Biochemist: This site on bacterial alkylmercury lyase mixes greasy side chains with lysines and small polar groups, spread over helices and strands. How does a nanobody cover the grease while accommodating the charges? Here are the sequences.

Target: MIEFQYFNDCPNASTTLNNLKTLIKKNVININEVKIVEIESPEDAAKLNFQGSPTILINGIDIYTGEIPDNTNFSCRYYLFDGKRTGIMSEEYIKLKYEEYKIKQK

Starting nanobody: QVQLQESGGGLVQAGGSLRLTCALSERTFSLYDMGWFRQPPGKEREFVASLDWGGSTAHYTDSVKGRFTISRDNAENTLYLQMNSLKTEDTAVYYCAASLFSDSPESLDGEYWGQGTQVTVSS

Predicted structure:
């Protein structure tokens, strides 16, 4: 189960979602494995241990940290890849983590 | 398989209102950019309105701006078109469309289309 978490005020959510959609169009990811979750309130963020927008979880594991979320960040999220700060998770990174976790579920 | 079903069409007098509904049979509705198109009698299908996956960005053809409102309810997997101040020129079969990608609002490349619902506006 892939969960995409976001809130509307973060412009990078659409770009990361398009990277995920590209993997669906390439038949790397099955569309039925994907769930979209809009975070509408601080209460929702706290309930879900939301890590900032956008966040991708695979089987409850944050694909950036490799851990199950245990705190809350209700903001636009930035990532550090190869020393560069970005708000976008790349198609290749998402694919790598999906394949890693899909193999473990066999 | 993605299936779209339109409803809410009918016969209405000029100046009246109708609300079209499009139900998508896919639980991943929130992934799709959605739109409405129409085919007037004897004419090619034309763009009416589109709405992005998150419901934040709507686009309208010039002839319907200010009269039509597109909206969606991702919890109910439903797209709406509220049509106010209807004119006889709005008479057409209205189609719902869905796509994972859209390059522009008027080129919503509908991967999936509904069967259509007839809207007839009498003078």
């Amino acid at each position: 189960m892939i969960e995409f978490q976001y809130f509307n005020d973060c412009p990078n959510a659409s770009t990361t979602l398009n990277n995920l959609k590209t993997l669906i169009k390439k038949n790397v990811i099955n569309i039925n494995e994907v769930k979209i979750v809009e975070i509408e309130s601080p209460e929702d963020a706290a309930k879900l241990n939301f890590q900032g927008s956008p966040t991708i979880l695979i089987n409850g594991i944050d694909i950036y940290t490799g851990e199950i979320p245990d705190n809350t960040n209700f903001s636009c999220r930035y990532y550090l890849f190869d020393g560069k700060r970005t708000g976008i998770m790349s198609e290749e990174y998402i694919k790598l983590k999906y394949e890693e976790y899909k193999i473990k579920q066999k | 398989q993605v299936q779209l079903q339109e409803s809410g069409g009918g016969l209405v007098q000029a100046g009246g209102s109708l609300r079209l509904t499009c139900a998508l049979s896919e639980r991943t509705f929130s992934l799709y950019d959605m739109g409405w198109f129409r085919q007037p009698p004897g004419k090619e299908r034309e763009f009416v309105a589109s709405l992005d996956w998150g419901g934040s960005t709507a686009h309208y053809t010039d002839s319907v701006k200010g009269r039509f409102t597109i909206s969606r309810d991702n919890a109910e997997n439903t797209l709406y078109l509220q049509m106010n101040s209807l004119k006889t020129e709005d008479t057409a079969v209205y189609y719902c469309a869905a796509s994972l990608f859209s390059d522009s609002p008027e080129s919503l490349d509908g991967e999936y289309w509904g069967q259509g619902t007839q809207v007839t506006v009498s003078s």

Structural biologist: Every structure and binding outcome here is computed, and none is measured. Numbering runs sequentially along each chain, with no antibody scheme. We compare each mutant with the parent, the best design so far.

Biochemist: What does G54L do? That CDR2 glycine only grazes target Y6 and N8.

Structural biologist: It is predicted to diminish binding. The leucine does rest against both residues, so the contacts don't explain the loss. Perhaps the loop accommodates a bulky side chain poorly.

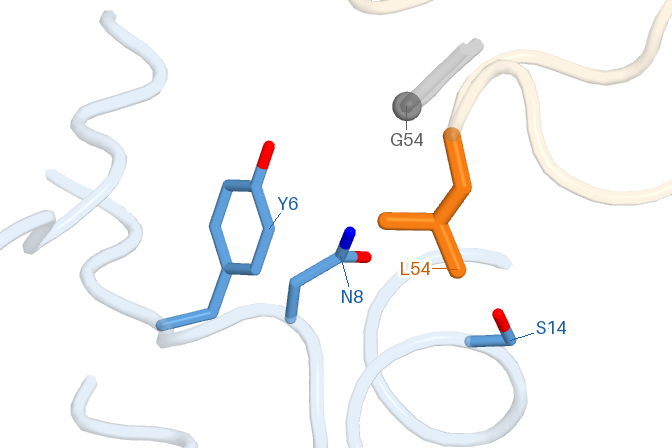
G54L beside target Y6, N8 and S14, with the old side chain gray, the new one orange and target residues blue. Dashes in these pictures mark polar contacts in a single prediction; only those that persist from model to model count as bonds in the text.

Biochemist: And E26H in CDR1, where the glutamate brushes target N32?

Structural biologist: The mutant is inferior by the score, although the histidine hydrogen-bonds to N32. Losing a negative charge near a lysine-bearing site might outweigh that bond.

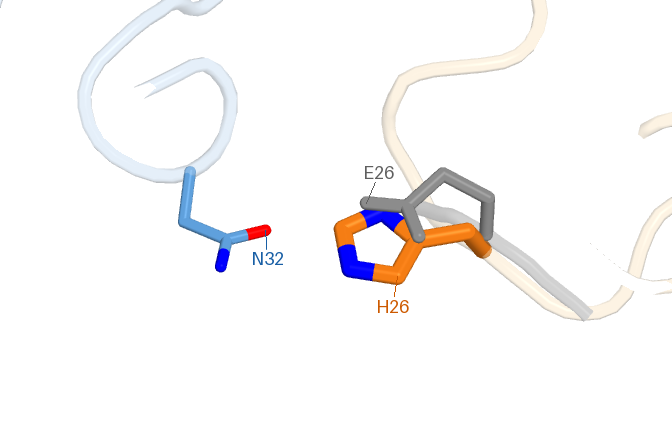
E26H beside target N32.

Biochemist: Take S30D/L100F. S30 in CDR1 lies against target I36, and the backbone of L100 in CDR3 hydrogen-bonds to target K21.

Structural biologist: The modelled interaction hardly changes, so we keep the parent. Both contacts persist, F100 covers target K21, I24, K25 and I31, and binder E111 gains a salt bridge to K25. But binder Y32 leaves target I31, and binder F101 leaves target T22. Gains and losses may cancel.

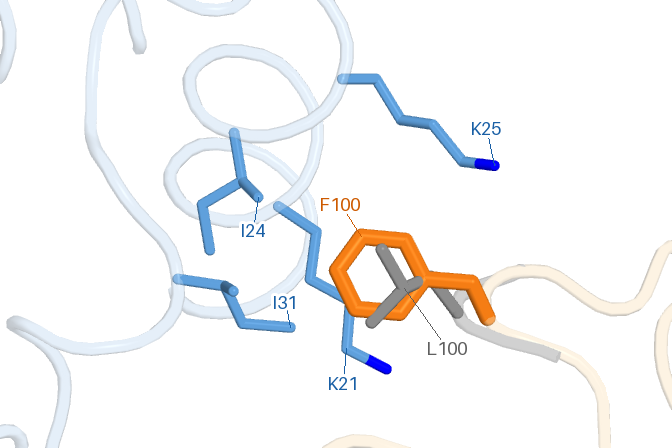
L100F with target K21, I24, K25 and I31.

Biochemist: What about E111K? In the parent, this CDR3 glutamate has no stable contact with the target.

Structural biologist: The predicted effect is strongly negative, and no reliable pose emerges. The previous mutant puts this position within reach of target K25, so a lysine probably replaces attraction with repulsion.

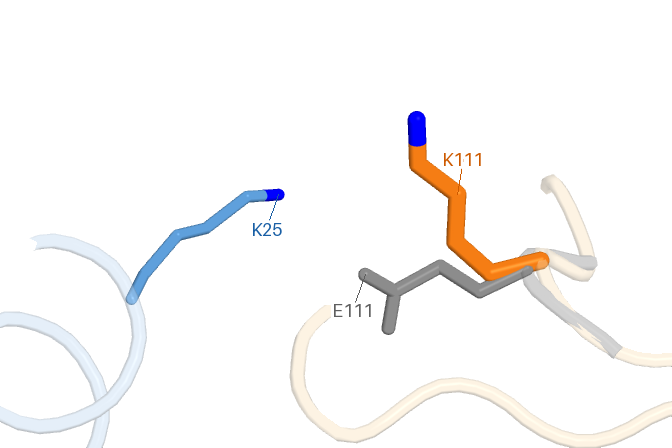
E111K laid onto the parent's pose, near target K25.

Biochemist: How does T28M/S30V fare? These CDR1 residues touch target I31 and I36, respectively.

Structural biologist: It is far inferior by the score, and the nanobody can't be placed with confidence. Both substitutions swap a hydroxyl-bearing side chain for a greasy one, which might disturb the loop, but I can't separate their effects.

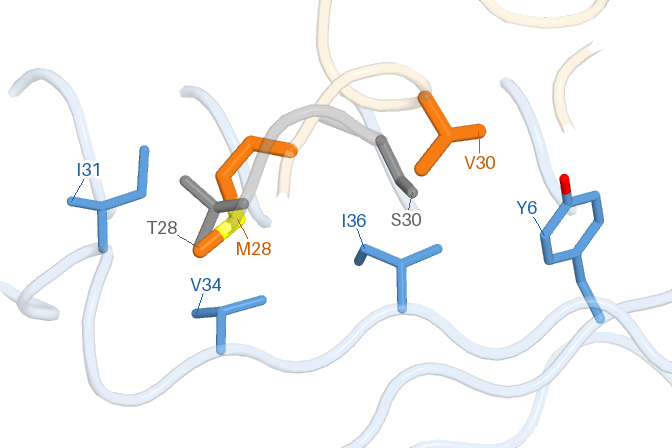
T28M/S30V with target Y6, I31, V34 and I36.

Biochemist: Further along CDR1 is Y32H/D33E. Y32 leans on target I31, while D33 scarcely reaches target K21.

Structural biologist: The modelled interaction gets weaker, and the pose becomes uncertain. A smaller, more polar ring may suit the isoleucine less well, or the longer acid may fit poorly.

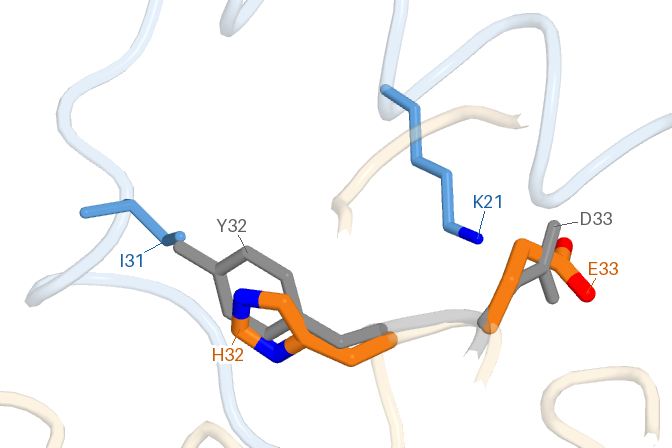
Y32H/D33E with target K21 and I31.

Biochemist: And T28N/G54D? The threonine sits on target I31, and the glycine skims target Y6 and N8.

Structural biologist: The pair is predicted to be very harmful, with no dependable pose to inspect. Asparagine lacks threonine's methyl group for meeting an isoleucine, and aspartate may be costly to bury beside a tyrosine. Either could be responsible.

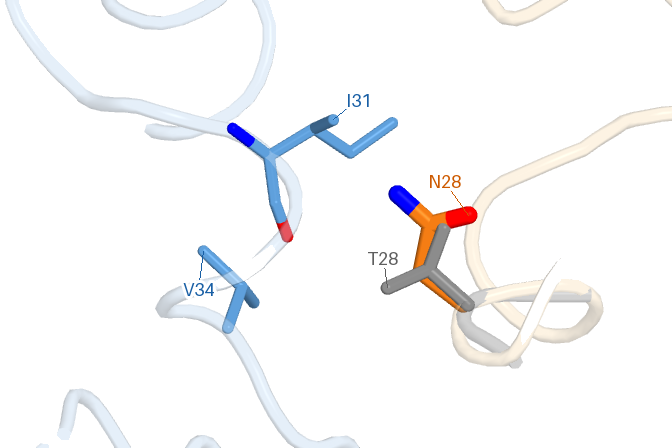
T28N laid onto the parent's pose, near target I31 and V34.

Biochemist: What happens with S30H/G54S? Again, S30 touches target I36, and G54 is just within reach of target Y6 and N8.

Structural biologist: This is predicted to boost binding, and it becomes the parent. H30 keeps the I36 contact while both resting on Y6 and hydrogen-bonding to it. S54 touches Y6 and hydrogen-bonds to N8, and the salt bridge from binder E111 to target K25 appears. Polar groups that can both pack and bond seem to suit this patch, though the credit belongs to the pair.

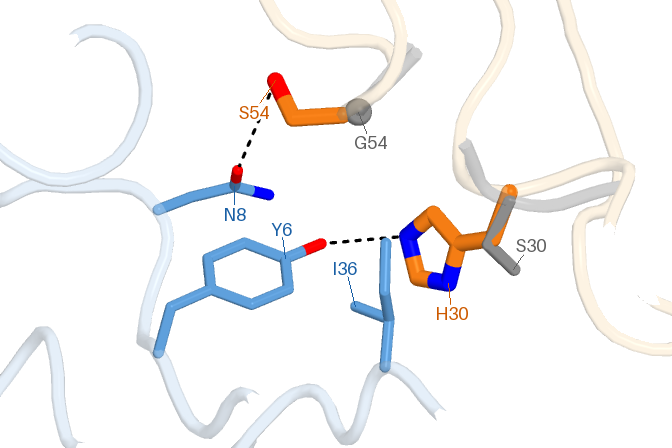
S30H/G54S with target Y6, N8 and I36.

Biochemist: Consider W53L/S54V in CDR2. W53 contacts target F4, Y6, A13, S14, L17 and I36 and hydrogen-bonds to S14. S54 meets target Y6 and N8, as you describe.

Structural biologist: The modelled interaction gets much weaker, and no convincing pose remains. Leucine probably can't span helix and strands as the indole does, and neither new side chain can form a hydrogen bond.

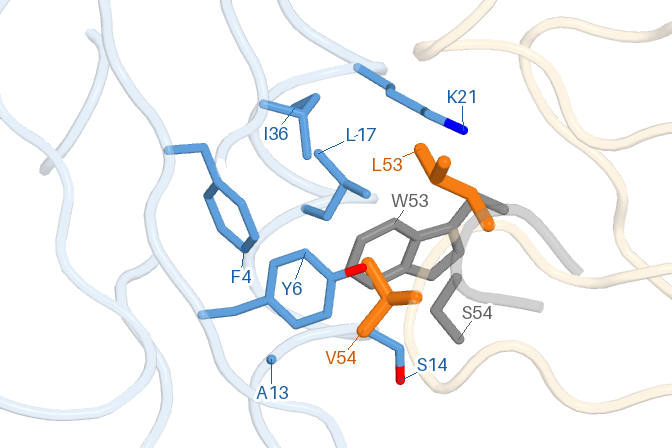
W53L/S54V with target F4, Y6, A13, S14, L17, K21 and I36.

Biochemist: What about the neighboring D52N? The aspartate makes only glancing contact with target S14.

Structural biologist: The mutant is superior by the score, so N52 is carried forward. The asparagine touches S14 just as lightly, leaving the gain unexplained by contacts. A neutral amide may be easier to shield from water than a carboxylate.

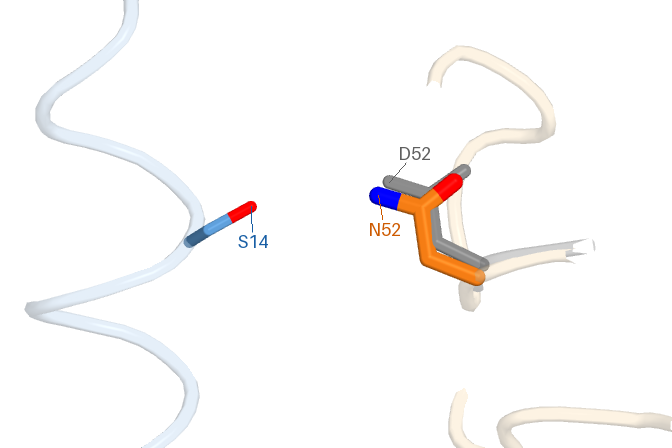
D52N beside target S14.

Biochemist: Now L31E in CDR1. The binder's leucine nestles against target I31, V34 and I36, and its backbone hydrogen-bonds to target K21.

Structural biologist: It is predicted to diminish binding sharply, and the pose is no longer trustworthy. Despite the nearby lysine, the side chain faces hydrocarbon, where burying a charge is likely to be expensive.

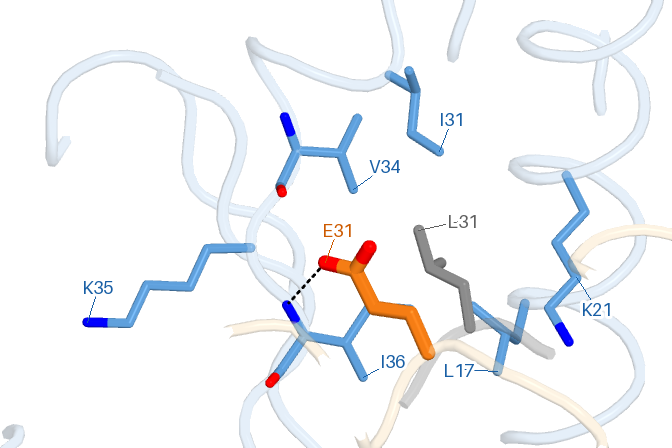
L31E with target L17, K21, I31, V34, K35 and I36.

Biochemist: How about Y32L/S56T? Y32 lies on target I31, and S56 in CDR2 grazes target N8.

Structural biologist: The predicted effect is negative. T56 settles against N8, but L32 holds no lasting contact, and binder L100 also loses touch with target I31. Reduced coverage of that isoleucine is a plausible cause.

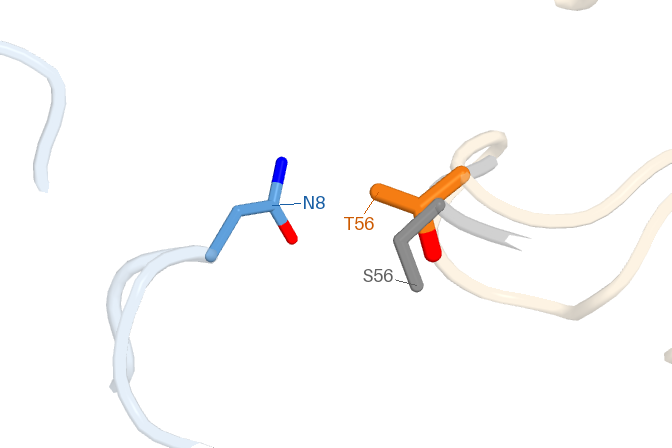
S56T beside target N8.

Biochemist: And R27T/L31W? R27 in CDR1 has no regular partner here, while L31 sits among target I31, V34 and I36, its backbone bonded to target K21.

Structural biologist: By the score, it is inferior. T27 finds no partner either. W31 keeps the old contacts and adds packing against target L17, L20, K21 and I24. However, binder Y32 and L100 lose target I31, and binder W53 loses target I36. The big ring may displace its neighbors, though R27T could also contribute.

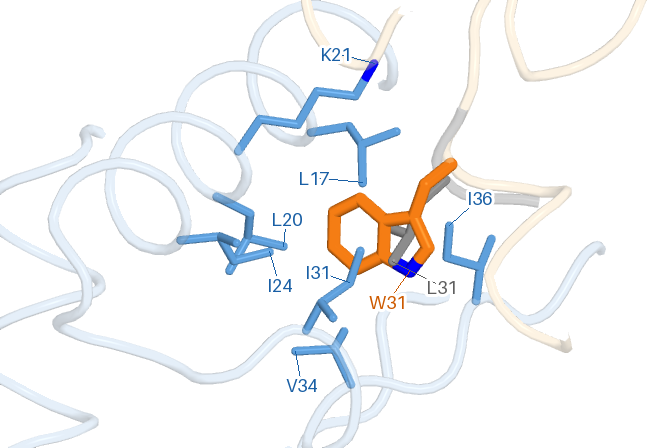
L31W with target L17, L20, K21, I24, I31, V34 and I36.

Biochemist: What does S56T do alone, starting from that light touch on target N8?

Structural biologist: It is predicted to be harmless but no help, and the parent stays. The threonine again rests on N8, apparently to little effect. That points to Y32L as the costly part of the earlier pair.

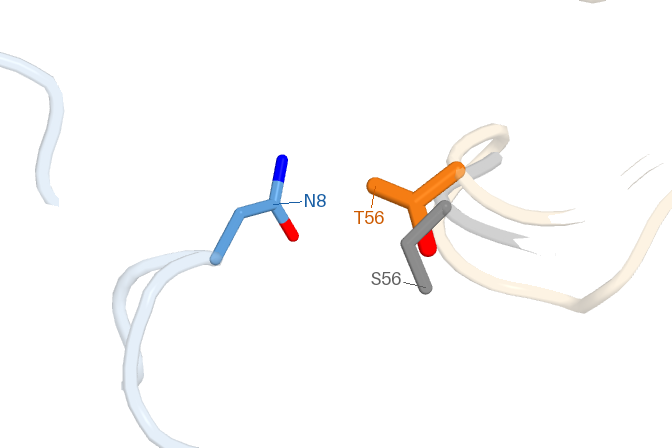
S56T with target N8.

Biochemist: Take W53T/F101E. W53 spans the patch around target Y6, S14 and L17, and F101 in CDR3 lies along target N18, K21, T22 and K25.

Structural biologist: Predicted binding falls steeply, with no credible pose. Threonine would leave much of the tryptophan's patch uncovered. Glutamate could pair with a lysine, but it gives up a broad nonpolar surface, so both substitutions may hurt.

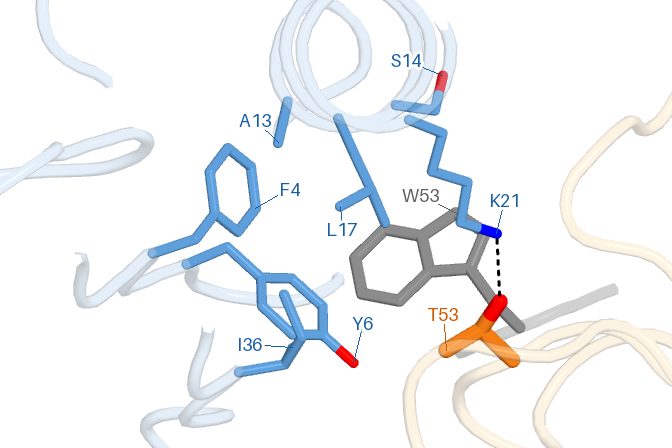
W53T with target F4, Y6, A13, S14, L17, K21 and I36.

Biochemist: And F101L/D103S in CDR3? F101 has those same helix contacts, while D103 has no consistent contact with the target.

Structural biologist: The modelled interaction gets stronger, and this is the new parent. L101 keeps target N18, K21 and K25 but drops T22, and binder L100 gains target I24. S103 stays clear of the target. Leucine may let the loop sit more snugly along the lysines' hydrocarbon stems, but an indirect effect of D103S is also possible.

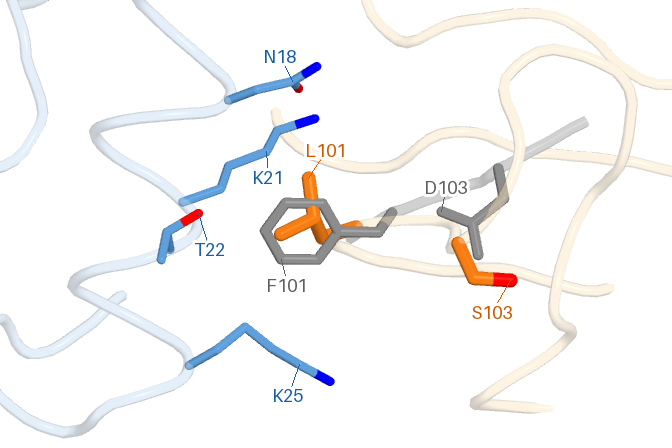
F101L/D103S with target N18, K21, T22 and K25.

Biochemist: What of T28G/L100W? T28 touches target I31. L100 lies against target K21, I24 and K25, with its backbone bond to K21.

Structural biologist: The mutant is markedly inferior by the score. W100 keeps those contacts, bonds to K21's backbone and reaches target I31, while binder L31 gains packing on target L17 and K21. But CDR1 loses much of its hold: G28 and Y32 leave target I31, L31 leaves target V34, and R27 loses a hydrogen bond that the parent makes to target N32's backbone. Glycine may loosen that loop, or tryptophan may crowd it.

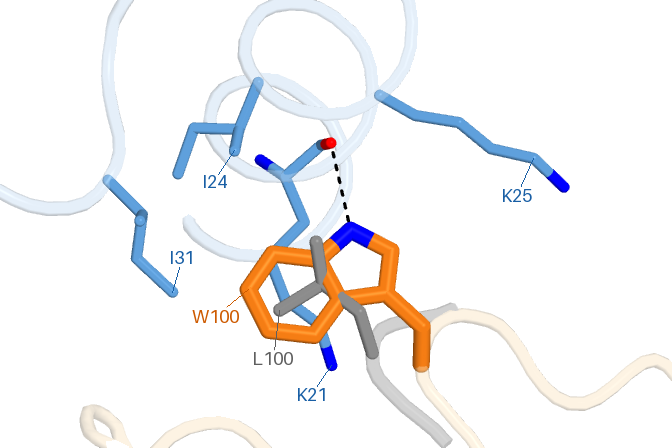
L100W with target K21, I24, K25 and I31.

Biochemist: How does Y32V/W53Q do? One ring covers target I31, and the other covers the patch from target F4 and Y6 across to L17.

Structural biologist: The predicted effect is severely negative, and the nanobody has no well-defined placement. Glutamine can donate a hydrogen bond but lacks the indole's flat surface, and valine probably falls short of I31.

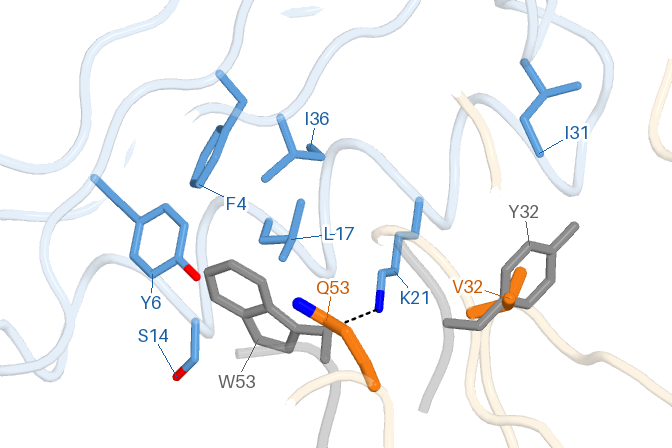
Y32V/W53Q with target F4, Y6, S14, L17, K21, I31 and I36.

Biochemist: And H30S/L101D? H30 bonds to target Y6 and rests on it and I36, while L101 lines target N18, K21 and K25.

Structural biologist: It is predicted to be highly harmful. S30 keeps only I36. D101 forms a salt bridge with K25 but gives up the leucine's packing, and binder L100 loses target I24. An exposed ion pair probably can't repay all those losses.

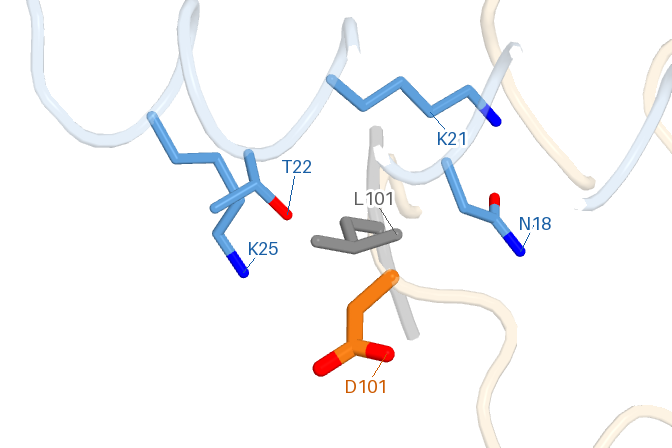
L101D with target N18, K21, T22 and K25.

Biochemist: Which design comes out best overall?

Structural biologist: The one carrying S30H/D52N/G54S/F101L/D103S. It is far superior to the start by the score, and its interface is predicted with confidence.

Final nanobody: QVQLQESGGGLVQAGGSLRLTCALSERTFHLYDMGWFRQPPGKEREFVASLNWSGSTAHYTDSVKGRFTISRDNAENTLYLQMNSLKTEDTAVYYCAASLLSSSPESLDGEYWGQGTQVTVSS

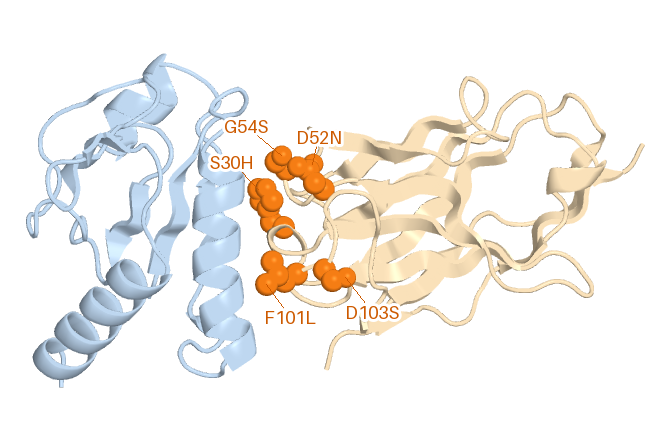
The final complex, with the target pale blue, the binder pale orange and side chains that differ from the start as orange spheres.

Biochemist: So what does this target want from a binder?

Structural biologist: The predictions favor a nonpolar core with well-placed polar partners. Binder W53 spans target F4, Y6, A13, L17 and I36 and bonds to S14. Every mutant replacing it is predicted to do far worse, though each carries a second substitution. Binder L31 supplies a medium-sized hydrophobe for target I31, V34 and I36, with T28 and the Y32 ring also covering I31. Binder L100 and L101 lie along the helix bearing target K21 and K25, and the backbones of L31 and L100 hydrogen-bond to K21.

Around that core, the models favor H30 and a small S54 beside target Y6, a neutral N52, and an acidic E111 facing target K25. They disfavor a positive charge at binder position 111, an acid at 31 and probably 101, and a smaller side chain at 32 or 53. Added bulk also calls for caution: mutants with leucine at 54 or tryptophan at 31 or 100 gain local contacts, yet their predicted binding is weaker.